Reshaping a minibinder against an M23 family metallopeptidase

The binder covers a surface of short strands and loops on an M23 family metallopeptidase from Chitinophagaceae, where exposed aromatic and aliphatic side chains lie among lysines and an arginine. Nothing here was measured: every structure and outcome comes from computation.

Target sequence: MKFACTILLFLISGSILHAQTQSDYSIRELKNGSFTTDKTYIYALPFQKGKKVYLVQAYDSKFSHKGENALDFKVKEGTTICAAREGTVIAVRSDSDKGGLKPEHLSDGNFISIQHSDGSVAHYWHLKKDGVVVKVADKVVKGQVIGYSGNTGYSAFPHLHFEVVQNGNQVPTRFSTKKGIKYLRPSKKYLVP

Starting binder, 63 residues: MSEIDKRVLEYFKQQGVEFDESDFETELETDTDPDDDDPESYVAIRYRDGPGYTTINVKDLPQ

Predicted complex (target, then binder):
Amino acid sequence: MKFACTILLFLISGSILHAQTQSDYSIRELKNGSFTTDKTYIYALPFQKGKKVYLVQAYDSKFSHKGENALDFKVKEGTTICAAREGTVIAVRSDSDKGGLKPEHLSDGNFISIQHSDGSVAHYWHLKKDGVVVKVADKVVKGQVIGYSGNTGYSAFPHLHFEVVQNGNQVPTRFSTKKGIKYLRPSKKYLVP
Amino acid sequence: MSEIDKRVLEYFKQQGVEFDESDFETELETDTDPDDDDPESYVAIRYRDGPGYTTINVKDLPQ
């Protein structure tokens, strides 16, 4: 479903960049229950209890485009990363020590991919070299340590890029926070319960 | 160069990123969440050399 439309969109997106291209969903639409990756599932913030984390990128922000439903958490390199949802590790990379804001670095990111029981997949990007502590086929539980943050790939400074893909599309997700269940917002800090 | 751009450059410098004003674009923004009873202004920073962007609260920018 997504492959042909996504490829075509990337080929012409440069001329659309200035148009009314907006997020797939406004924050108001998300809160009205218009979409979730699993209507009942509530994700954990992918960090240890008590960590306070700042969102530098979230759903429905100024520069968001159609199909972009990912989160960026500003964290120091080497920050412990935990599984946001239980599942099975289906792919990892931890051998890269390269990164920067050049197109060549788009393929240099370390990552973990975890598949959930509903078939959705969470991707954890920009992990440090040798910073993945799980392997393909491992089963993980929610909150389990899976790796350590870094600055590999297309990245200016240490952060965690987190996205969930379902049926080929990045989908918005809700998180348990100290202040309740939330769609995370840019510029806000959240405490891991 | 705007005052915001100068503060953004200093922010990147403190992160170890050597930028000048030609490397990024900024837009001042406030989140549109209707339930946010304390909305904060932040700077959305788009990198000119690629697809990425970042944000930082105005209050957290270096003076």

In the starting model, the binder's third strand pairs with the target backbone at Val56. Its first helix and neighbouring residues cover target Phe157, Ala156 and Leu101, its sheet rests on target Phe63, and an acidic stretch faces positively charged side chains. All swaps are in the binder, and each mutant is made from, and compared with, the best design so far.

1. Predicted affinity after p.Gly50Val is greatly reduced. Binder Gly50 sits in a loop that just grazes target Tyr154, and with valine there the complex has no reliable pose. A branched side chain may crowd the tyrosine or resist a backbone bend that glycine adopts easily. The swap is dropped.

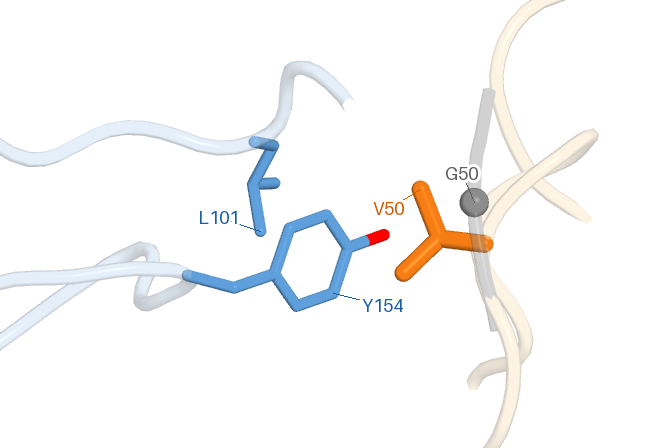
The p.Gly50Val swap, laid onto the earlier design's pose near target Leu101 and Tyr154, with the old side chain gray, the new one orange and target residues blue. In every panel, a dashed line is a polar contact in that particular model; some don't hold up in repeat predictions, and the text doesn't count them.

2. Modelled binding strength for p.Ala44Glu seems lower than for the best design so far. Binder Ala44, in the second strand, lies against target Phe63, whereas the glutamate mutant cannot be placed with confidence. In this background, a longer, charged side chain may be hard to accommodate beside the ring. Alanine stays.

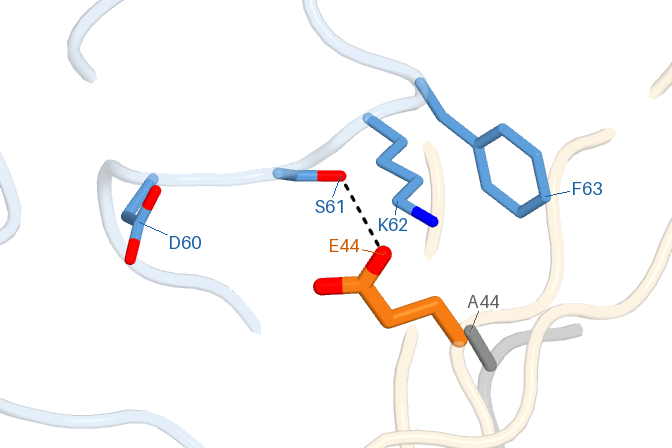
The p.Ala44Glu swap near target Ser61, Lys62 and Phe63.

3. Against the best design so far, p.Asn57His is predicted to be about equivalent. In the third strand, binder Asn57 touches target Tyr54 and Ser187 and hydrogen-bonds with both. Histidine gives up Tyr54 but adds a bond to the Ser187 side chain, an apparently even exchange between polar residues. It is not carried forward.

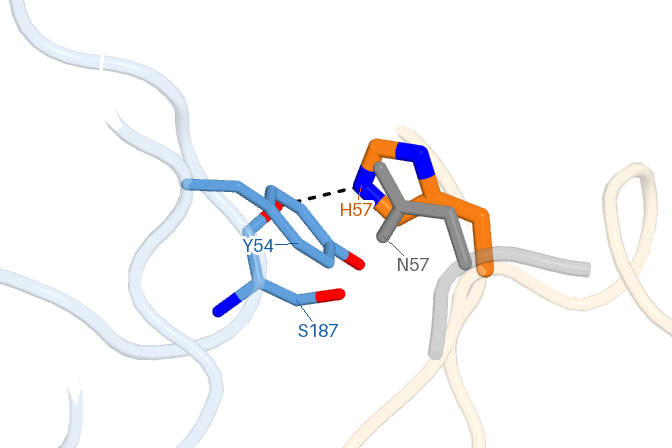
The p.Asn57His swap near target Tyr54 and Ser187.

4. Computed affinity falls after p.Thr32Asp/p.Ala44Glu. Binder Thr32, in a loop, only brushes target Ile27 and Asp60, and the mutant yields no dependable pose. Aspartate could repel target Asp60, but Glu44 was already unfavourable alone, so the part played by Asp32 is unknown. Neither swap is kept.

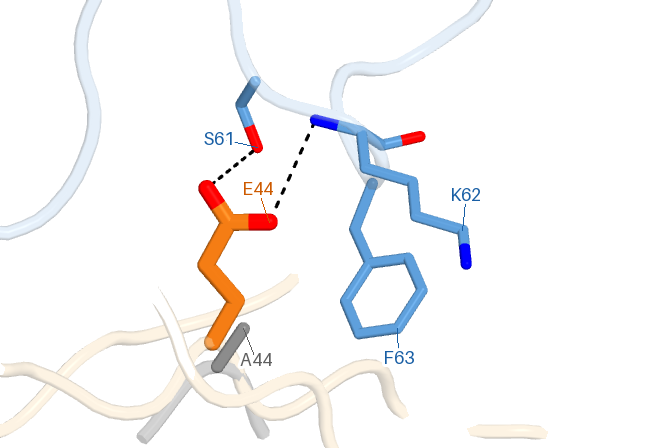
The p.Ala44Glu swap of this double mutant near target Ser61, Lys62 and Phe63.

5. The p.Tyr47Phe mutant is expected to bind more weakly than the best design so far. Binder Tyr47, in the second strand, packs against target Leu101. Phenylalanine lacks only the hydroxyl, yet the pose becomes uncertain, which the contacts do not explain. Tyrosine remains.

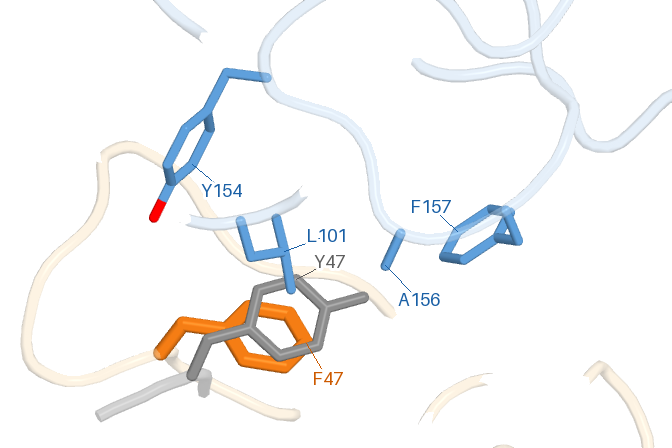
The p.Tyr47Phe swap near target Leu101, Tyr154, Ala156 and Phe157.

6. The prediction for p.Tyr11Gln is worse than for the best design so far. From the first helix, binder Tyr11 leans on target Lys74, and the glutamine mutant finds no convincing placement. An aromatic ring offers a broad face to a lysine's hydrocarbon chain, which a flexible amide probably cannot match. The swap is discarded.

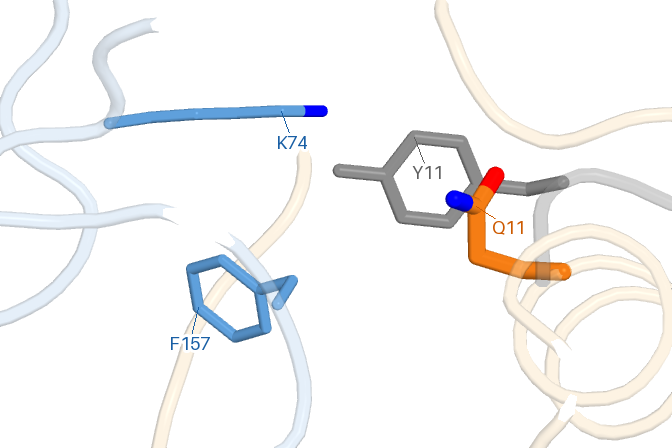
The p.Tyr11Gln swap near target Lys74 and Phe157.

7. Predicted affinity is essentially unchanged after p.Glu27Tyr. Binder Glu27, in the first strand, forms a salt bridge with target Lys62 and touches Phe63. Tyrosine retains only the Phe63 contact, suggesting that the salt bridge is dispensable or that ring packing makes up for it. Glutamate is retained.

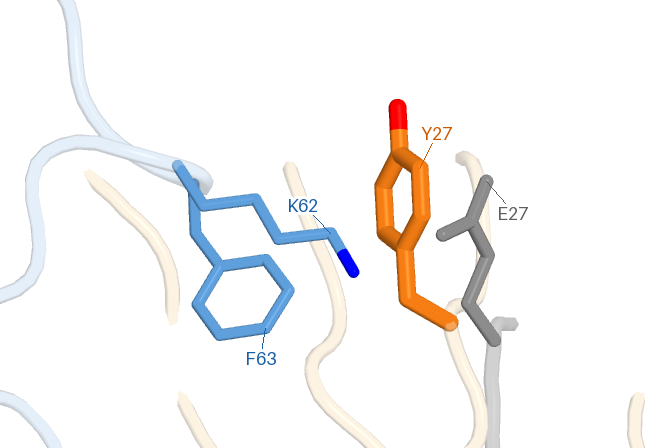
The p.Glu27Tyr swap near target Lys62 and Phe63.

8. Modelled binding strength for p.Glu40Tyr seems higher than for the best design so far. Binder Glu40, in the second strand, scarcely reaches target Ser187 and Lys188. Tyrosine lies along Lys188 and hydrogen-bonds to the backbone of target Pro186, while binder Asp33 and Asp35 gain salt bridges to target Lys188 and Lys182, respectively. A ring with a polar tip apparently uses this site better than a carboxylate that hardly engages it. This mutant becomes the best design so far.

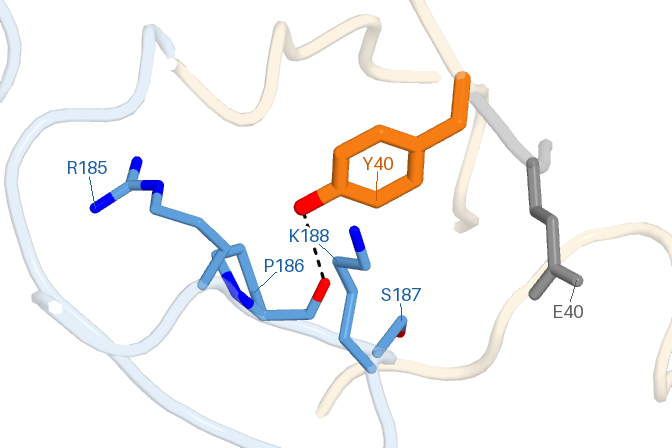
The p.Glu40Tyr swap near target Pro186, Ser187 and Lys188.

9. With p.Asp31Asn/p.Tyr47Ser, the computed result is far worse. Asparagine removes the charge that pairs binder Asp31, in the first strand, with target Arg185, and serine removes the ring that covers target Leu101. No trustworthy pose emerges, and either loss could be responsible. Both swaps are dropped.

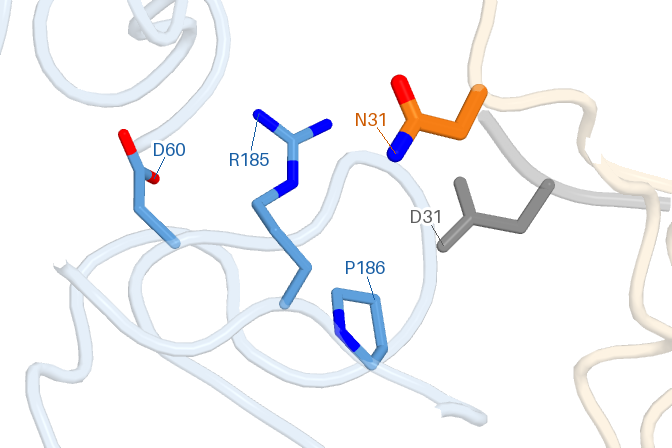
The p.Asp31Asn swap near target Asp60, Arg185 and Pro186.

10. Expected affinity is reduced after p.Tyr40Glu/p.Tyr42Phe. Restoring binder Glu40 forfeits the bond to target Pro186 and most of the contact with Lys188. Further along the strand, binder Phe42 touches target Phe63 and Ser187, where tyrosine touched Pro186 and Ser187. Undoing the previous gain could account for the decline, so Phe42 cannot be judged separately. Both tyrosines stay.

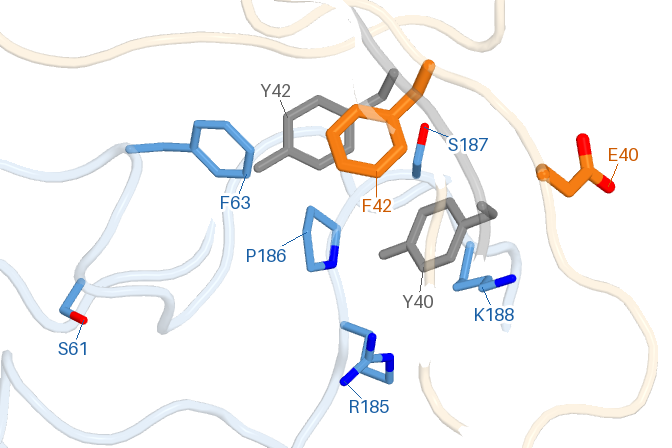
The p.Tyr40Glu/p.Tyr42Phe swaps near target Phe63, Pro186, Ser187 and Lys188.

11. Predicted binding for p.Tyr40Phe/p.Tyr47Arg is much weaker than for the best design so far. Binder Phe40 has no hydroxyl to offer the backbone of target Pro186, and binder Arg47 puts a charge where a ring met the nonpolar target Leu101. The pose is unresolved, and the two effects cannot be separated. Neither swap is adopted.

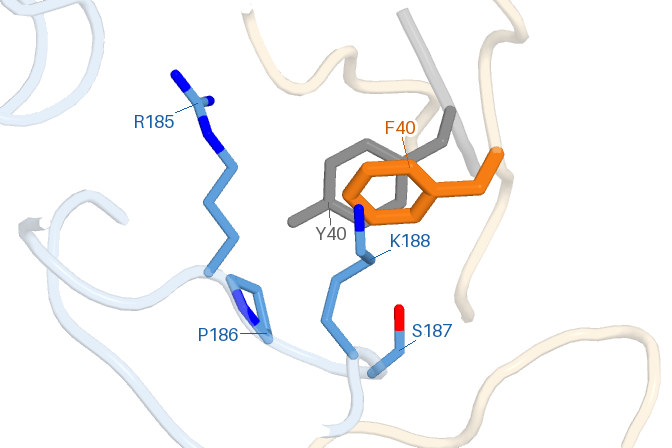
The p.Tyr40Phe swap near target Pro186, Ser187 and Lys188.

12. Set beside the best design so far, p.Asp49Ser is predicted to be far better. Binder Asp49, in the loop between the second and third strands, makes only glancing contact with target Leu101, Pro103 and Tyr154. Serine hydrogen-bonds to Tyr154 and the Leu101 backbone. A small, neutral hydroxyl can both donate and accept hydrogen bonds, and probably fits this largely nonpolar corner more readily than a charge. Elsewhere, binder Glu29 gains bonds to target Ser61 and the Lys62 backbone. Ser49 is carried forward with Tyr40.

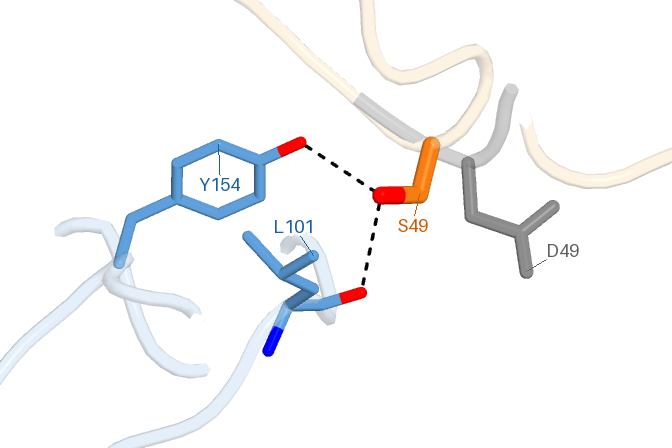
The p.Asp49Ser swap near target Leu101 and Tyr154.

13. Computed affinity stays about level after p.Glu29Gln. In the first strand, binder Gln29 loses the glutamate's bonds to target Ser61 and Lys62, while binder Arg46 gains one to the backbone of target Phe63. The lost bonds therefore seem minor or replaceable. Glu29 stays.

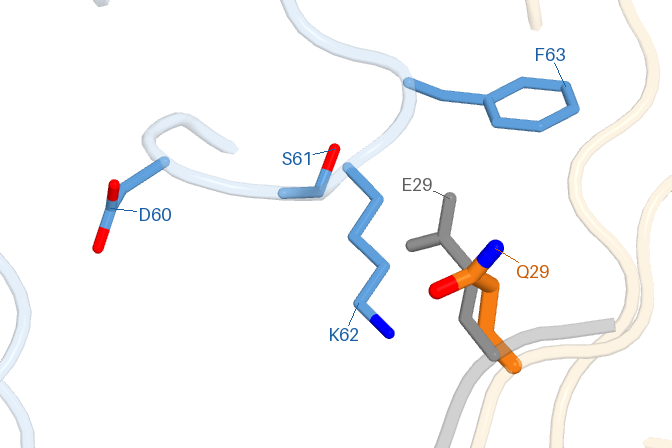
The p.Glu29Gln swap near target Ser61, Lys62 and Phe63.

14. In the present background, p.Tyr47Phe is modelled as binding far more weakly than the best design so far. Binder Phe47 still meets target Leu101 but no longer Ala156, and binder Ile56 and Asp60 lose their bonds to target Ser187 and Tyr54, respectively. The hydroxyl may help to seat the binder, although it has no evident bonding partner on the target. Tyrosine is again retained.

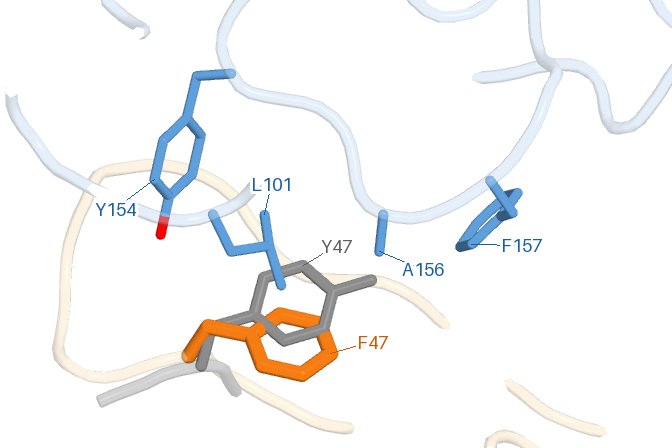
The p.Tyr47Phe swap near target Leu101, Tyr154, Ala156 and Phe157.

15. The prediction for p.Phe12Trp/p.Gly50Ala is much worse. In the helix, binder Trp12 packs against target Phe157 as phenylalanine did. Binder Ala50 touches target Tyr154 but lacks the glycine's backbone hydrogen bond to it, and binder Ser49 loses its bonds to target Leu101 and Tyr154. Together with the valine result, this suggests that position 50 has little tolerance for a side chain, though Trp12 may also contribute. Both swaps are discarded.

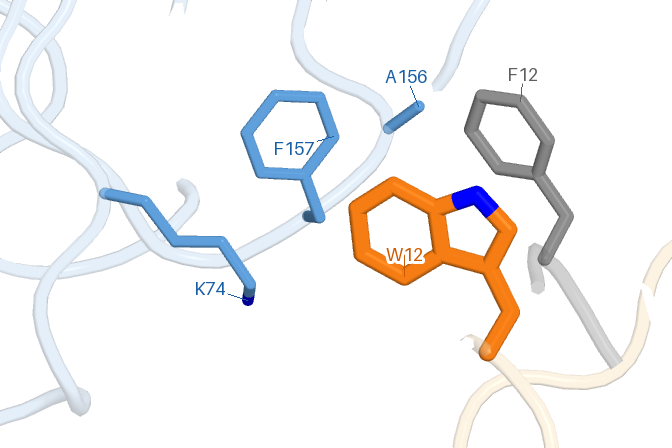
The p.Phe12Trp swap near target Lys74, Ala156 and Phe157.

16. Predicted affinity improves after p.Tyr11Trp/p.Ala44Glu. Binder Tyr11 by now only skims target Lys74 and Phe157, and the larger tryptophan packs against both. Binder Glu44 keeps the contact with target Phe63 and hydrogen-bonds to Ser61 and the Lys62 backbone, taking over from binder Glu29. Glu44 fared poorly in the starting background, so it may need the support of the other swaps, or Trp11 may outweigh its cost. Neither swap can be credited alone, and both are carried forward.

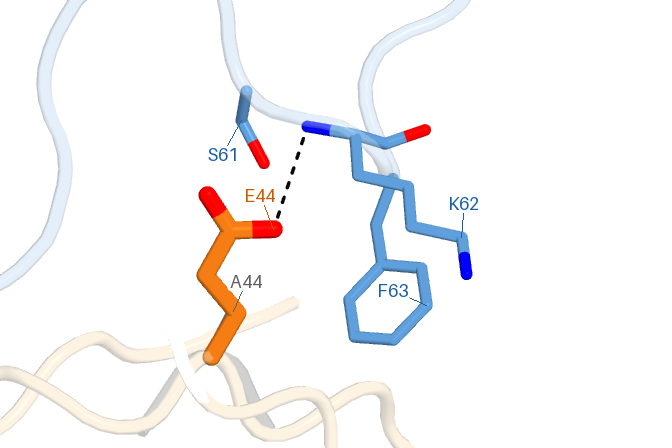
The p.Ala44Glu swap of this double mutant near target Ser61, Lys62 and Phe63.

17. Modelled binding strength for p.Ile56Val seems lower than for the best design so far. In the third strand, either binder residue bonds through its backbone to target Ser187. With valine, however, binder Trp11 leaves target Lys74 and binder Thr55 loses its own backbone bond to Ser187. The shorter side chain may loosen the binder's internal packing, but the cause is unclear. Isoleucine stays.

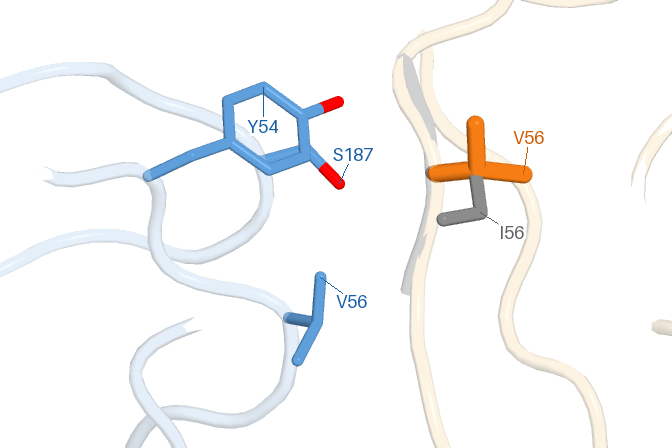
The p.Ile56Val swap near target Tyr54, Val56 and Ser187.

18. Compared with the best design so far, p.Phe12Leu is predicted to be far worse. Binder Phe12 rests on target Phe157, whereas leucine makes no lasting target contact. Binder Phe19 and Ser49 also lose their hold on target Leu101, suggesting that the ring helps to position this whole side of the interface. The swap is dropped.

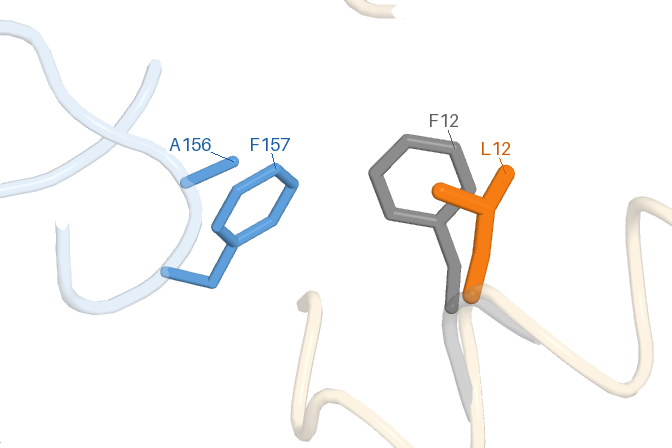
The p.Phe12Leu swap near target Ala156 and Phe157.

The best design overall is mutant 16, which carries p.Tyr11Trp/p.Glu40Tyr/p.Ala44Glu/p.Asp49Ser. It is predicted to bind far better than the starting design, and its interface is modelled with confidence.

Final binder: MSEIDKRVLEWFKQQGVEFDESDFETELETDTDPDDDDPYSYVEIRYRSGPGYTTINVKDLPQ

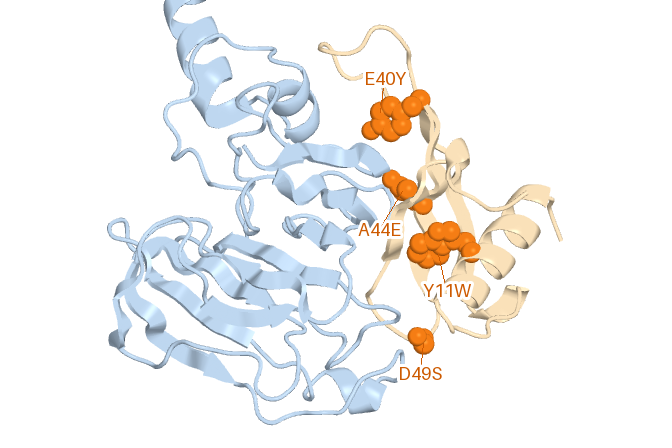
The final complex, with the target pale blue, the binder pale orange and side chains that differ from the start shown as orange spheres.

Against this target, the predictions favor aromatic side chains over the patch formed by target Lys74, Phe157 and Leu101: a large ring at binder position 11, phenylalanine at 12 and tyrosine at 47. Beside target Tyr154, they favor a compact, neutral loop with serine at 49 and glycine at 50. At target Pro186 and Lys188, they favor tyrosine at binder position 40, which combines packing with a hydrogen bond to the backbone.

The preferred model also keeps the third strand, including binder Ile56, bonded along target Tyr54, Val56 and Ser187, and holds binder aspartates opposite target Lys182, Arg185 and Lys188, although those charges were not tested singly. Glutamate at binder position 44 can engage target Ser61 and Lys62, but is favored only in company with the other retained swaps. Binder positions 27, 29 and 57 appear more tolerant. The predictions argue against removing the rings at 11 or 12, losing the hydroxyl at 47, returning to acidic residues at 40 or 49, adding bulk at 50, and shortening the side chain at 56.